User: What surface does this minibinder cover on the OmpR/PhoB-type domain-containing protein from Pseudoroseomonas?

Target: MVNQATTLEPPLRRSRSRAEQVRAEGILLGLGCARMAAALSEALAQSGYEPNLTDDLNDFCAALEQAPARVVVLDLDWAADSAPEMLRRIPGRGRGLVVLSRQAGEAERVASLELGADDHLPLPVSPRELVARLRALSRRLAAPSTAQGPMPPRLAMGVLLDPARQRLVPPQGHEIHLTGAEAGLLAMMLRDPSLTAERDLIAEHVLGYRRRPQQRGVDQFASSLRQKLEQASGGAIQLLAVRGRGYRLVW

Starting binder: SHSYVSKEQTVYVLVALIATLFQGLSKKKDKKFLQKMLKRVYAYLESDEDAMDLLNSLLDDFADHFGKDNPAYIFFMRGVNYVKRLV

Predicted structure:
């Protein structure tokens, strides 16, 4: 839907104040335990959200289709055989996904995050803890271009730039794999309005737990990313050094 | 028609699980085993193999290498079981 704010608002359009927009942010709950669902719903309502409790999977699926929930909380044990369809349909631009399950150790969290969930918490979960995590997630979803969850791919010069899946997809030929560091740098530049990433921010946010200033600094994997961008685009997409600051994408 | 996790997604999850183990293990034979498993997982992308057959085969190989009481097997088994519910 295209923004039409250049003219006077048509009489048929509904407009919302900021307060109404905040209250309209919906949280869809699909949980198997009715007591926990009620407690979470009450806690969310007291925090200013509009929780939507569903009694069964059919109602949950209908709510996904009809109501624009900002965040979905899905109990995987409750969803059972329907979980694959729900996990495919829920993640996306502007919508957050928190999954719950009785088994939510490191392996399960790795898998669910890789599949597009924003968080994975064990059951039973404290209503206070879940509300805090949902509030933080809602803030990230409402924030303008920042370091948030998976970034949608971007098409440039016929090449699909897909840092979330650690790949470049040229118009012809096989995709080119990106390391985590290369994908992180690409994502940082794509989120910036001037397509620029500052050197100190790259070192801090892309390199994560392991900084290697002597041997594997920012410049080393920027060089590798540059070569892959040249390969994918035939030189149409360039990674340029910005003297004293960092790197910028140009095409 | 019943699976909503693609072949590529299955591979990416398996690679993430194996990479997590690779960073946490120090023995040469364990790292060589994990590298062999990574090759197996990437080969699946080009094959007609059923996802469930791949997952069960990987579990058998991990059990043979680590033993079913080893934390590395248990970690991998739990991740695979999570994927099995989704394929």
């Amino acid at each position: 839907m295209v923004n039409q704010a250049t003219t006077l608002e048509p009489p048929l359009r509904r407009s919302r104040s900021r307060a109404e927009q905040v209250r309209a942010e919906g949280i869809l709950l699909g949980l198997g335990c009715a007591r926990m669902a009620a407690a979470l719903s009450e806690a969310l309502a007291q925090s200013g959200y509009e929780p939507n409790l569903t009694d069964d999977l059919n109602d949950f699926c209908a709510a996904l289709e009809q109501a624009p929930a900002r965040v979905v909380v899905l109990d995987l044990d409750w969803a059972a055989d329907s979980a694959p369809e729900m996990l495919r349909r829920i993640p996306g631009r502007g919508r957050g996904l928190v999954v719950l399950s009785r088994q939510a150790g490191e392996a399960e969290r790795v898998a669910s995050l890789e599949l597009g969930a924003d968080d994975h918490l064990p059951l039973p979960v404290s209503p206070r803890e879940l509300v805090a995590r949902l509030r933080a997630l809602s803030r990230r979803l409402a924030a303008p271009s920042t370091a948030q969850g998976p970034m949608p791919p971007r098409l440039a010069m016929g090449v699909l730039l897909d840092p979330a899946r650690q790949r470049l997809v040229p118009p012809q030929g096989h995709e080119i794999h990106l390391t985590g560091a290369e994908a992180g740098l690409l994502a940082m530049m794509l989120r910036d309005p001037s397509l620029t990433a500052e050197r100190d921010l790259i070192a801090e946010h892309v390199l994560g737990y392991r900084r290697r200033p002597q041997q594997r600094g920012v410049d080393q994997f920027a060089s590798s990313l540059r070569q892959k961008l040249e390969q994918a685009s035939g030189g149409a997409i360039q990674l340029l050094a910005v003297r004293g600051r960092g790197y910028r994408l140009v095409w | 028609s019943h699976s909503y996790v693609s072949k590529e997604q299955t591979v990416y999850v398996l690679v993430a699980l194996i990479a997590t183990l690779f960073q946490g293990l120090s023995k040469k034979k364990d790292k060589k085993f994990l590298q062999k498993m990574l090759k197996r997982v990437y080969a699946y992308l080009e094959s007609d193999e059923d996802a469930m057959d791949l997952l069960n085969s990987l579990l058998d190989d991990f059990a043979d290498h680590f033993g079913k009481d080893n934390p590395a097997y248990i970690f991998f088994m739990r991740g695979v079981n999570y994927v099995k519910r989704l394929v």

Expert: It covers a mostly helical face, where the target's Pro84, Leu87, Ala107, Val110, Ala111 and Leu115 offer nonpolar surface beside the acidic Glu106, Glu108 and Glu114. The 87-residue binder meets it with helices 1 and 4 and an N-terminal loop. All structures and binding outcomes here are computer predictions, not measurements. Each variant is built on the best design so far, the incumbent, and compared with it.

User: What does Glu46Asp do?

Expert: The binder's Glu46, in helix 2, has no lasting contact with the target. The variant comes out about level, so the incumbent stays. The pose shifts, but the shorter acid finds no partner either.

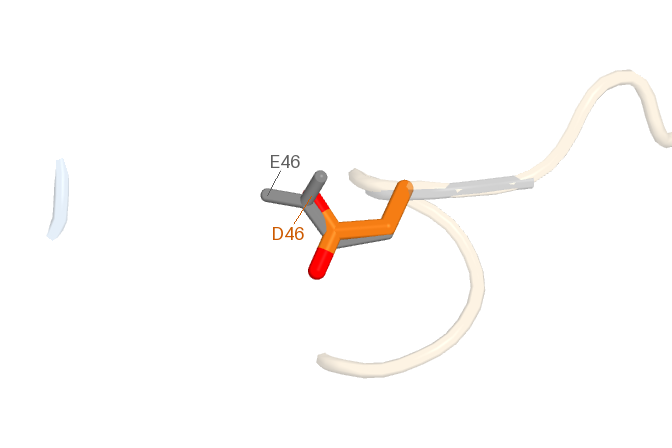
Glu46Asp, with the old side chain gray and the new one orange; target residues, blue in close-ups, are too distant to appear. These views use one predicted model apiece and draw its polar contacts as dashes; the text counts only contacts that most of the models share.

User: And Arg78Gln with Tyr82Asp?

Expert: Both sit in helix 4. Arg78 forms a salt bridge with target Glu108, while Tyr82 lies against target Leu76, Glu108, Ala111, Ser112 and His120. This variant falls far behind in the prediction. No reliable pose emerges; plausibly, losing a positive charge and a ring while adding an acid near Glu108 suits this patch poorly.

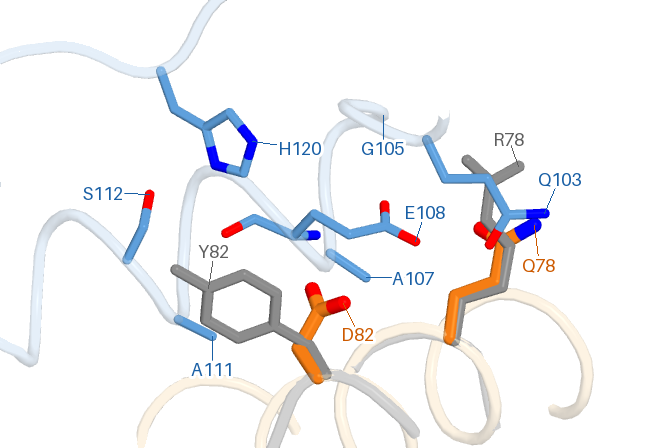
Arg78Gln and Tyr82Asp on the earlier pose, with target Glu108, Ala111, Ser112 and His120.

User: What about Arg78Lys with Leu86His?

Expert: Arg78 pairs with target Glu108, and Leu86, also in helix 4, touches target Pro84 and Leu87. The result is far inferior by the score. The binder cannot be placed with confidence. Lysine may lack arginine's reach, or histidine may be too polar for that spot.

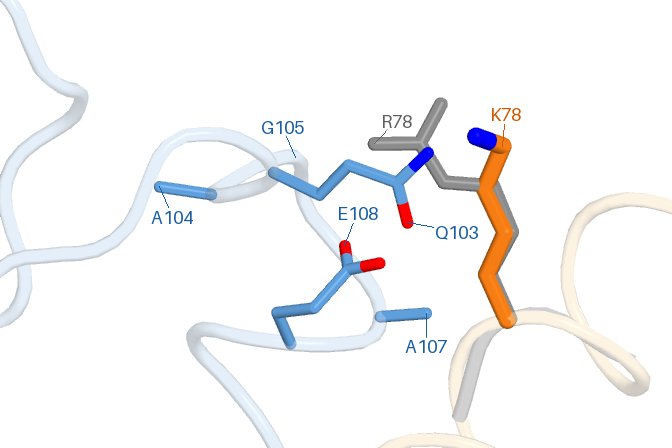
Arg78Lys on the earlier pose, near target Gln103, Ala107 and Glu108.

User: How do Tyr4Ile and Phe75Val fare?

Expert: The loop residue Tyr4 rests on target Pro84, Glu85 and Arg88; Phe75, in helix 4, covers target Glu106 and Ala107. The pair comes out far behind. There is no dependable pose to inspect, but smaller branched side chains may fail to replace one or both rings.

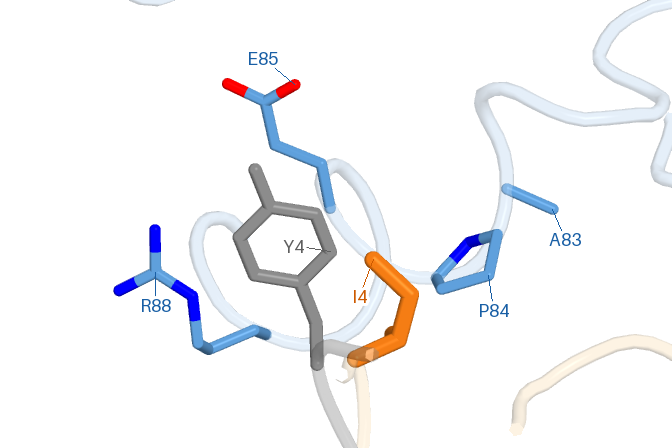
Tyr4Ile on the earlier pose, beside target Pro84, Glu85 and Arg88.

User: What happens with Leu86Phe?

Expert: Leu86 contacts the target's Pro84 and Leu87. This variant comes out ahead in the prediction and becomes the incumbent. Phe86 keeps both partners and adds target Leu115, suggesting that the larger ring fills this nonpolar patch better. The pose shifts, and binder Tyr82 gains a hydrogen bond to target Ser112.

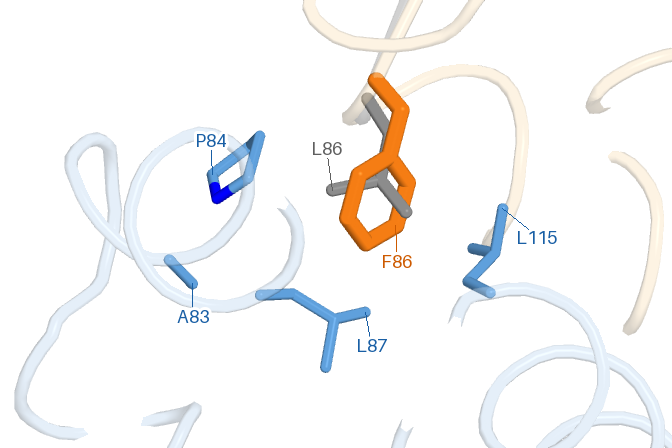
Leu86Phe among target Ala83, Pro84, Leu87 and Leu115.

User: And Tyr12Phe with Phe75Gln?

Expert: Tyr12, in helix 1, now only grazes target Glu114, while Phe75 lies over target Glu106 and Ala107. By the score, the variant is inferior. Phe12 keeps the faint contact, but Gln75 only brushes its two partners, making lost packing at position 75 the likelier cause.

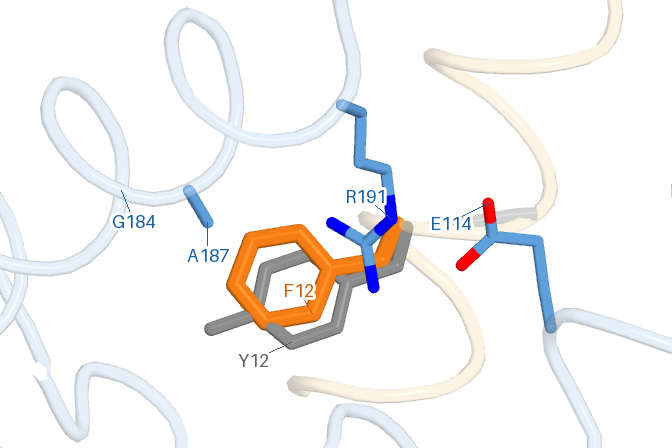
Tyr12Phe with target Glu114, Ala187 and Arg191.

User: What about Ala43Leu with Leu45Lys?

Expert: Neither helix 2 residue consistently touches the target. The prediction is essentially unchanged, and the incumbent stands. The replacements make no stable contact either, which probably explains the tie.

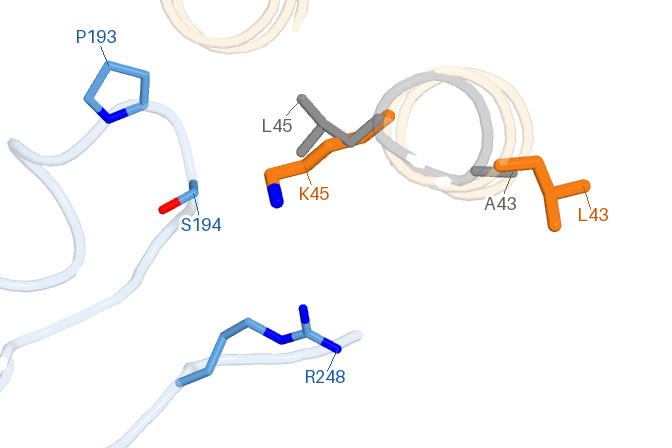
Ala43Leu and Leu45Lys with target Pro193, Ser194 and Arg248.

User: How does Phe22Arg with Phe75Ile compare?

Expert: Phe22, in helix 1, has no regular target partner; Phe75 has Glu106 and Ala107. This variant lands far behind. Ile75 merely skims Ala107, and Arg22 stays unengaged, although binder Thr20 now meets target Glu106. Poorer packing at position 75 may be responsible, but arginine could also disturb the binder's own fold.

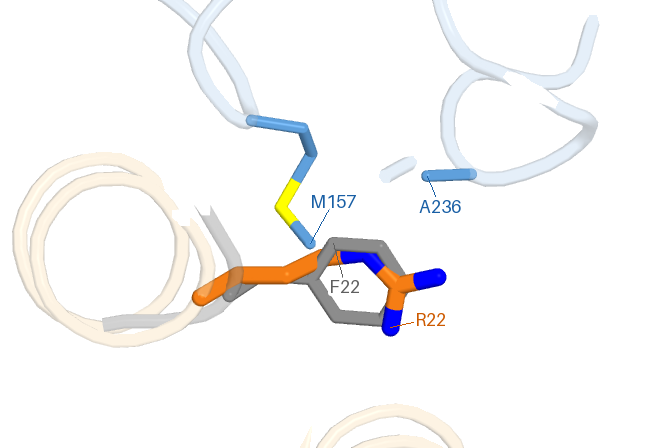
Phe22Arg with target Met157 and Ala236.

User: And Gln9Arg together with Glu46Asp?

Expert: Gln9, in helix 1, lightly touches target Leu115, and Glu46 is off the interface. The score is about even, so neither change is kept. Arg9 hydrogen-bonds to the backbone of target Glu114 and lies against Leu115 and Pro150. Why that brings no gain is unclear from the contacts.

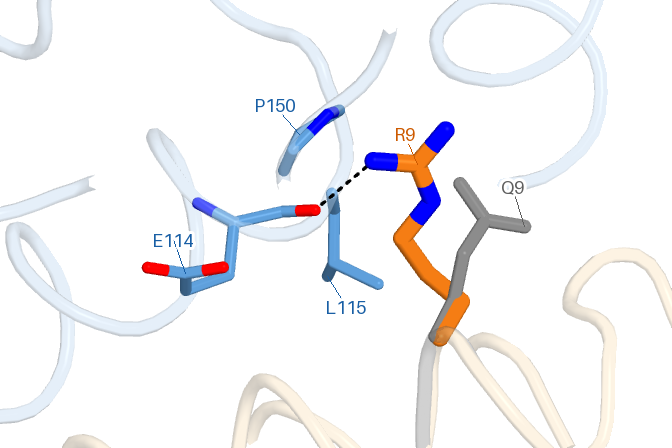
Gln9Arg beside target Glu114, Leu115 and Pro150.

User: What do Gly24Lys and Tyr82Phe do?

Expert: Gly24, in helix 1, makes no steady contact. Tyr82 sits against target Leu76, Glu108, Ala111, Ser112 and His120, hydrogen-bonding to Ser112. The variant is superior by the score, and both changes join the incumbent. Lys24 forms a salt bridge with target Glu106, while Phe82 loses the hydrogen bond and trades His120 for Leu115. The charge pair, the less polar ring or both could account for the gain.

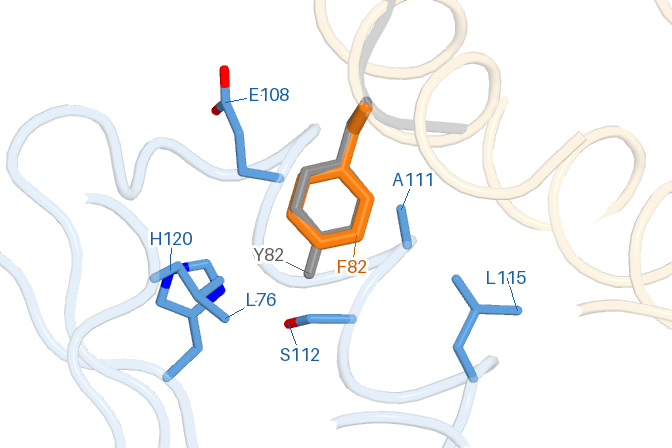
Tyr82Phe among target Leu76, Glu108, Ala111, Ser112, Leu115 and His120.

User: How about Tyr12Asn with Leu17Phe?

Expert: Tyr12 grazes target Glu114, and Leu17, also in helix 1, rests on target Ala107 and Val110. This one roughly ties with the incumbent, which stays. Asn12 remains marginal; Phe17 adds target Ala111, but binder Phe82 loses target Leu115, so the effects may cancel.

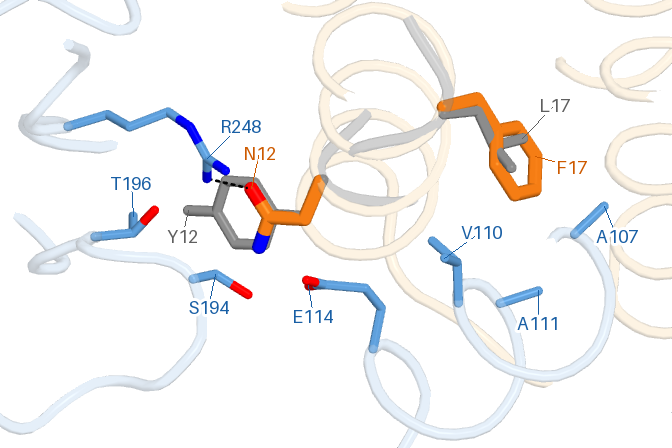
Tyr12Asn and Leu17Phe with target Ala107, Val110, Ala111 and Glu114.

User: And Tyr4Arg with Tyr12His?

Expert: Tyr4 covers target Pro84, Glu85 and Arg88, while Tyr12 just reaches Glu114. The variant comes out about level and is not carried forward. Arg4 only brushes target Arg88, and His12 meets target Pro152. Either the loop's ring matters little or the new contact compensates.

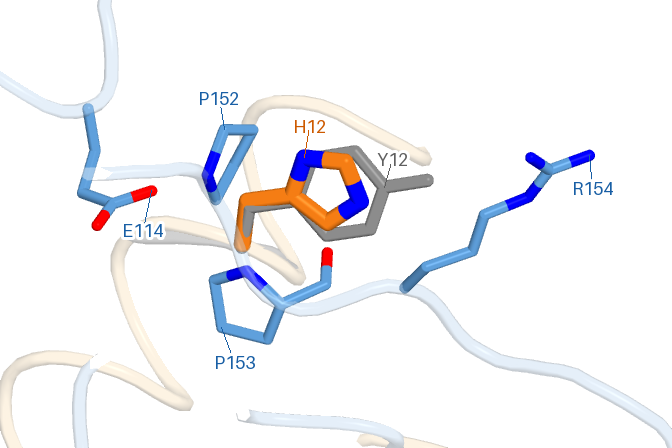
Tyr12His near target Glu114, Pro152, Pro153 and Arg154.

User: What about Tyr12Arg with Val83Leu?

Expert: Tyr12 skims target Glu114, and Val83, in helix 4, skims target Ala111. The prediction puts this variant ahead, making it the incumbent. Arg12 still hardly touches Glu114, Leu83 has no lasting target contact, and binder Phe82 swaps target Leu115 for His120 as the pose shifts. These contacts do not explain the gain, though added positive charge might suit the acidic surface.

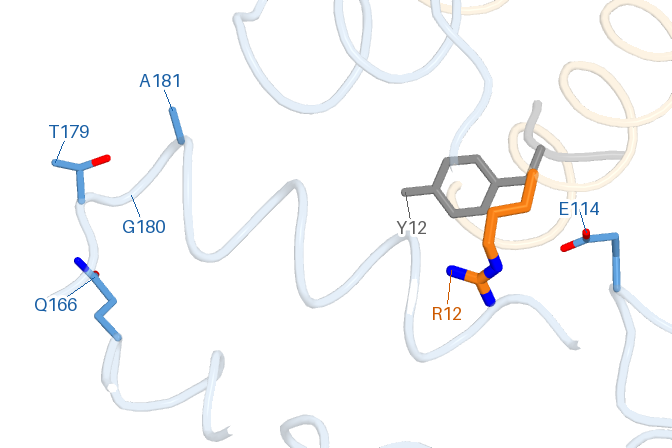
Tyr12Arg with target Glu114, Gln166 and Thr179.

User: How do Leu17Lys and Arg78Ile fare?

Expert: Leu17 lies on target Ala107 and Val110, and Arg78 pairs with target Glu108. By the score, the result is far inferior. No trustworthy pose is found. Putting a charge on nonpolar surface and removing a salt bridge could each be costly.

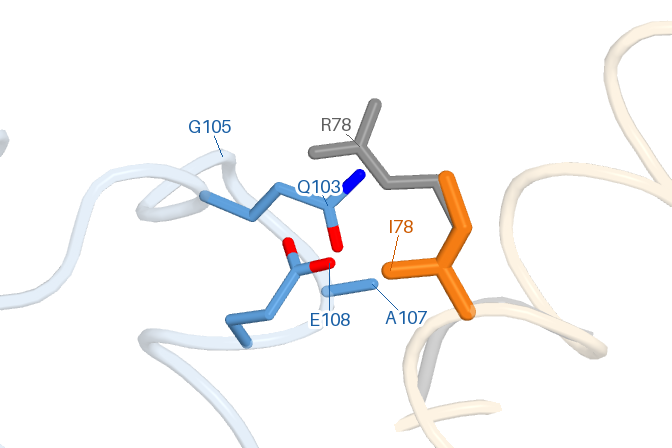
Arg78Ile on the earlier pose, near target Gln103, Ala107 and Glu108.

User: And Val5Leu with Phe75Lys?

Expert: Val5, in the loop, touches target Leu115; Phe75 covers target Glu106 and Ala107. The variant comes out far behind in the prediction. Lys75 forms a salt bridge with Glu106, but Leu5 scarcely reaches Leu115 and binder Phe82 loses target His120. The charge pair apparently cannot make up for the lost packing.

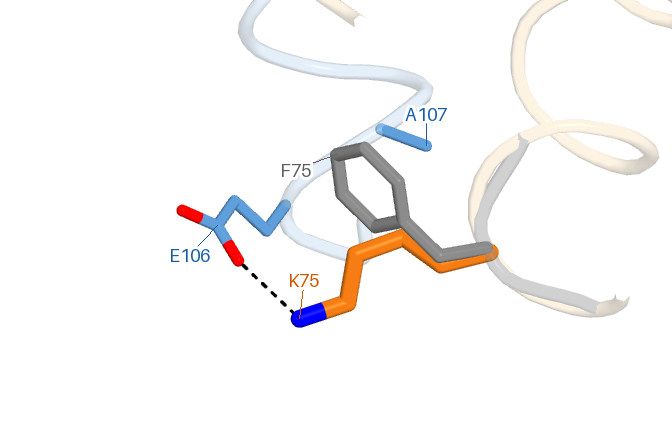
Phe75Lys beside target Glu106 and Ala107.

User: Which design is best overall?

Expert: The incumbent carrying Tyr12Arg, Gly24Lys, Tyr82Phe, Val83Leu and Leu86Phe, which is far ahead of the start in the prediction.

Its sequence: SHSYVSKEQTVRVLVALIATLFQKLSKKKDKKFLQKMLKRVYAYLESDEDAMDLLNSLLDDFADHFGKDNPAYIFFMRGVNFLKRFV

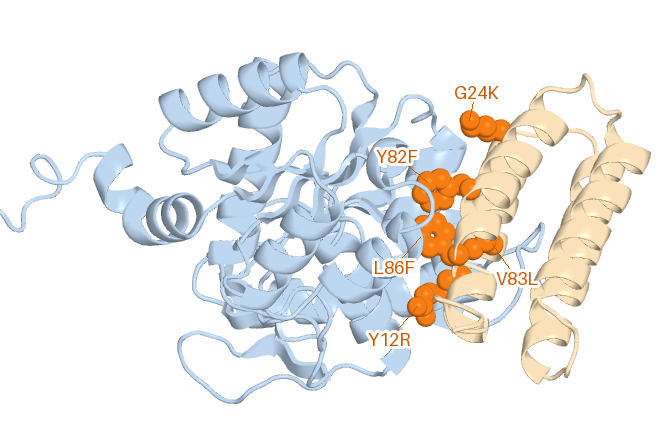
The final complex, with the target pale blue, the binder pale orange and side chains that differ from the start as orange spheres.

User: What does this target want from a binder?

Expert: The predictions favor nonpolar packing flanked by positive charges. In binder helix 4, that means aromatic rings: Phe75 on target Glu106 and Ala107, Phe82 against Leu76, Ala111 and His120, and Phe86 on Pro84, Leu87 and Leu115. Only Leu86Phe shows its benefit in isolation. From helix 1, Val13 and Leu17 cover target Ala107, Val110, Ala111 and Leu115. Binder Lys24 and Arg78 pair with target Glu106 and Glu108, and binder Arg85 hydrogen-bonds to the backbone of target Leu76 and Ala80.

Binder position 12 accepts varied side chains, and the helix 2 changes make little difference. The predictions disfavor replacing Phe75 or Arg78, or putting lysine at 17, aspartate at 82 or histidine at 86, although each of those warnings rests on paired changes.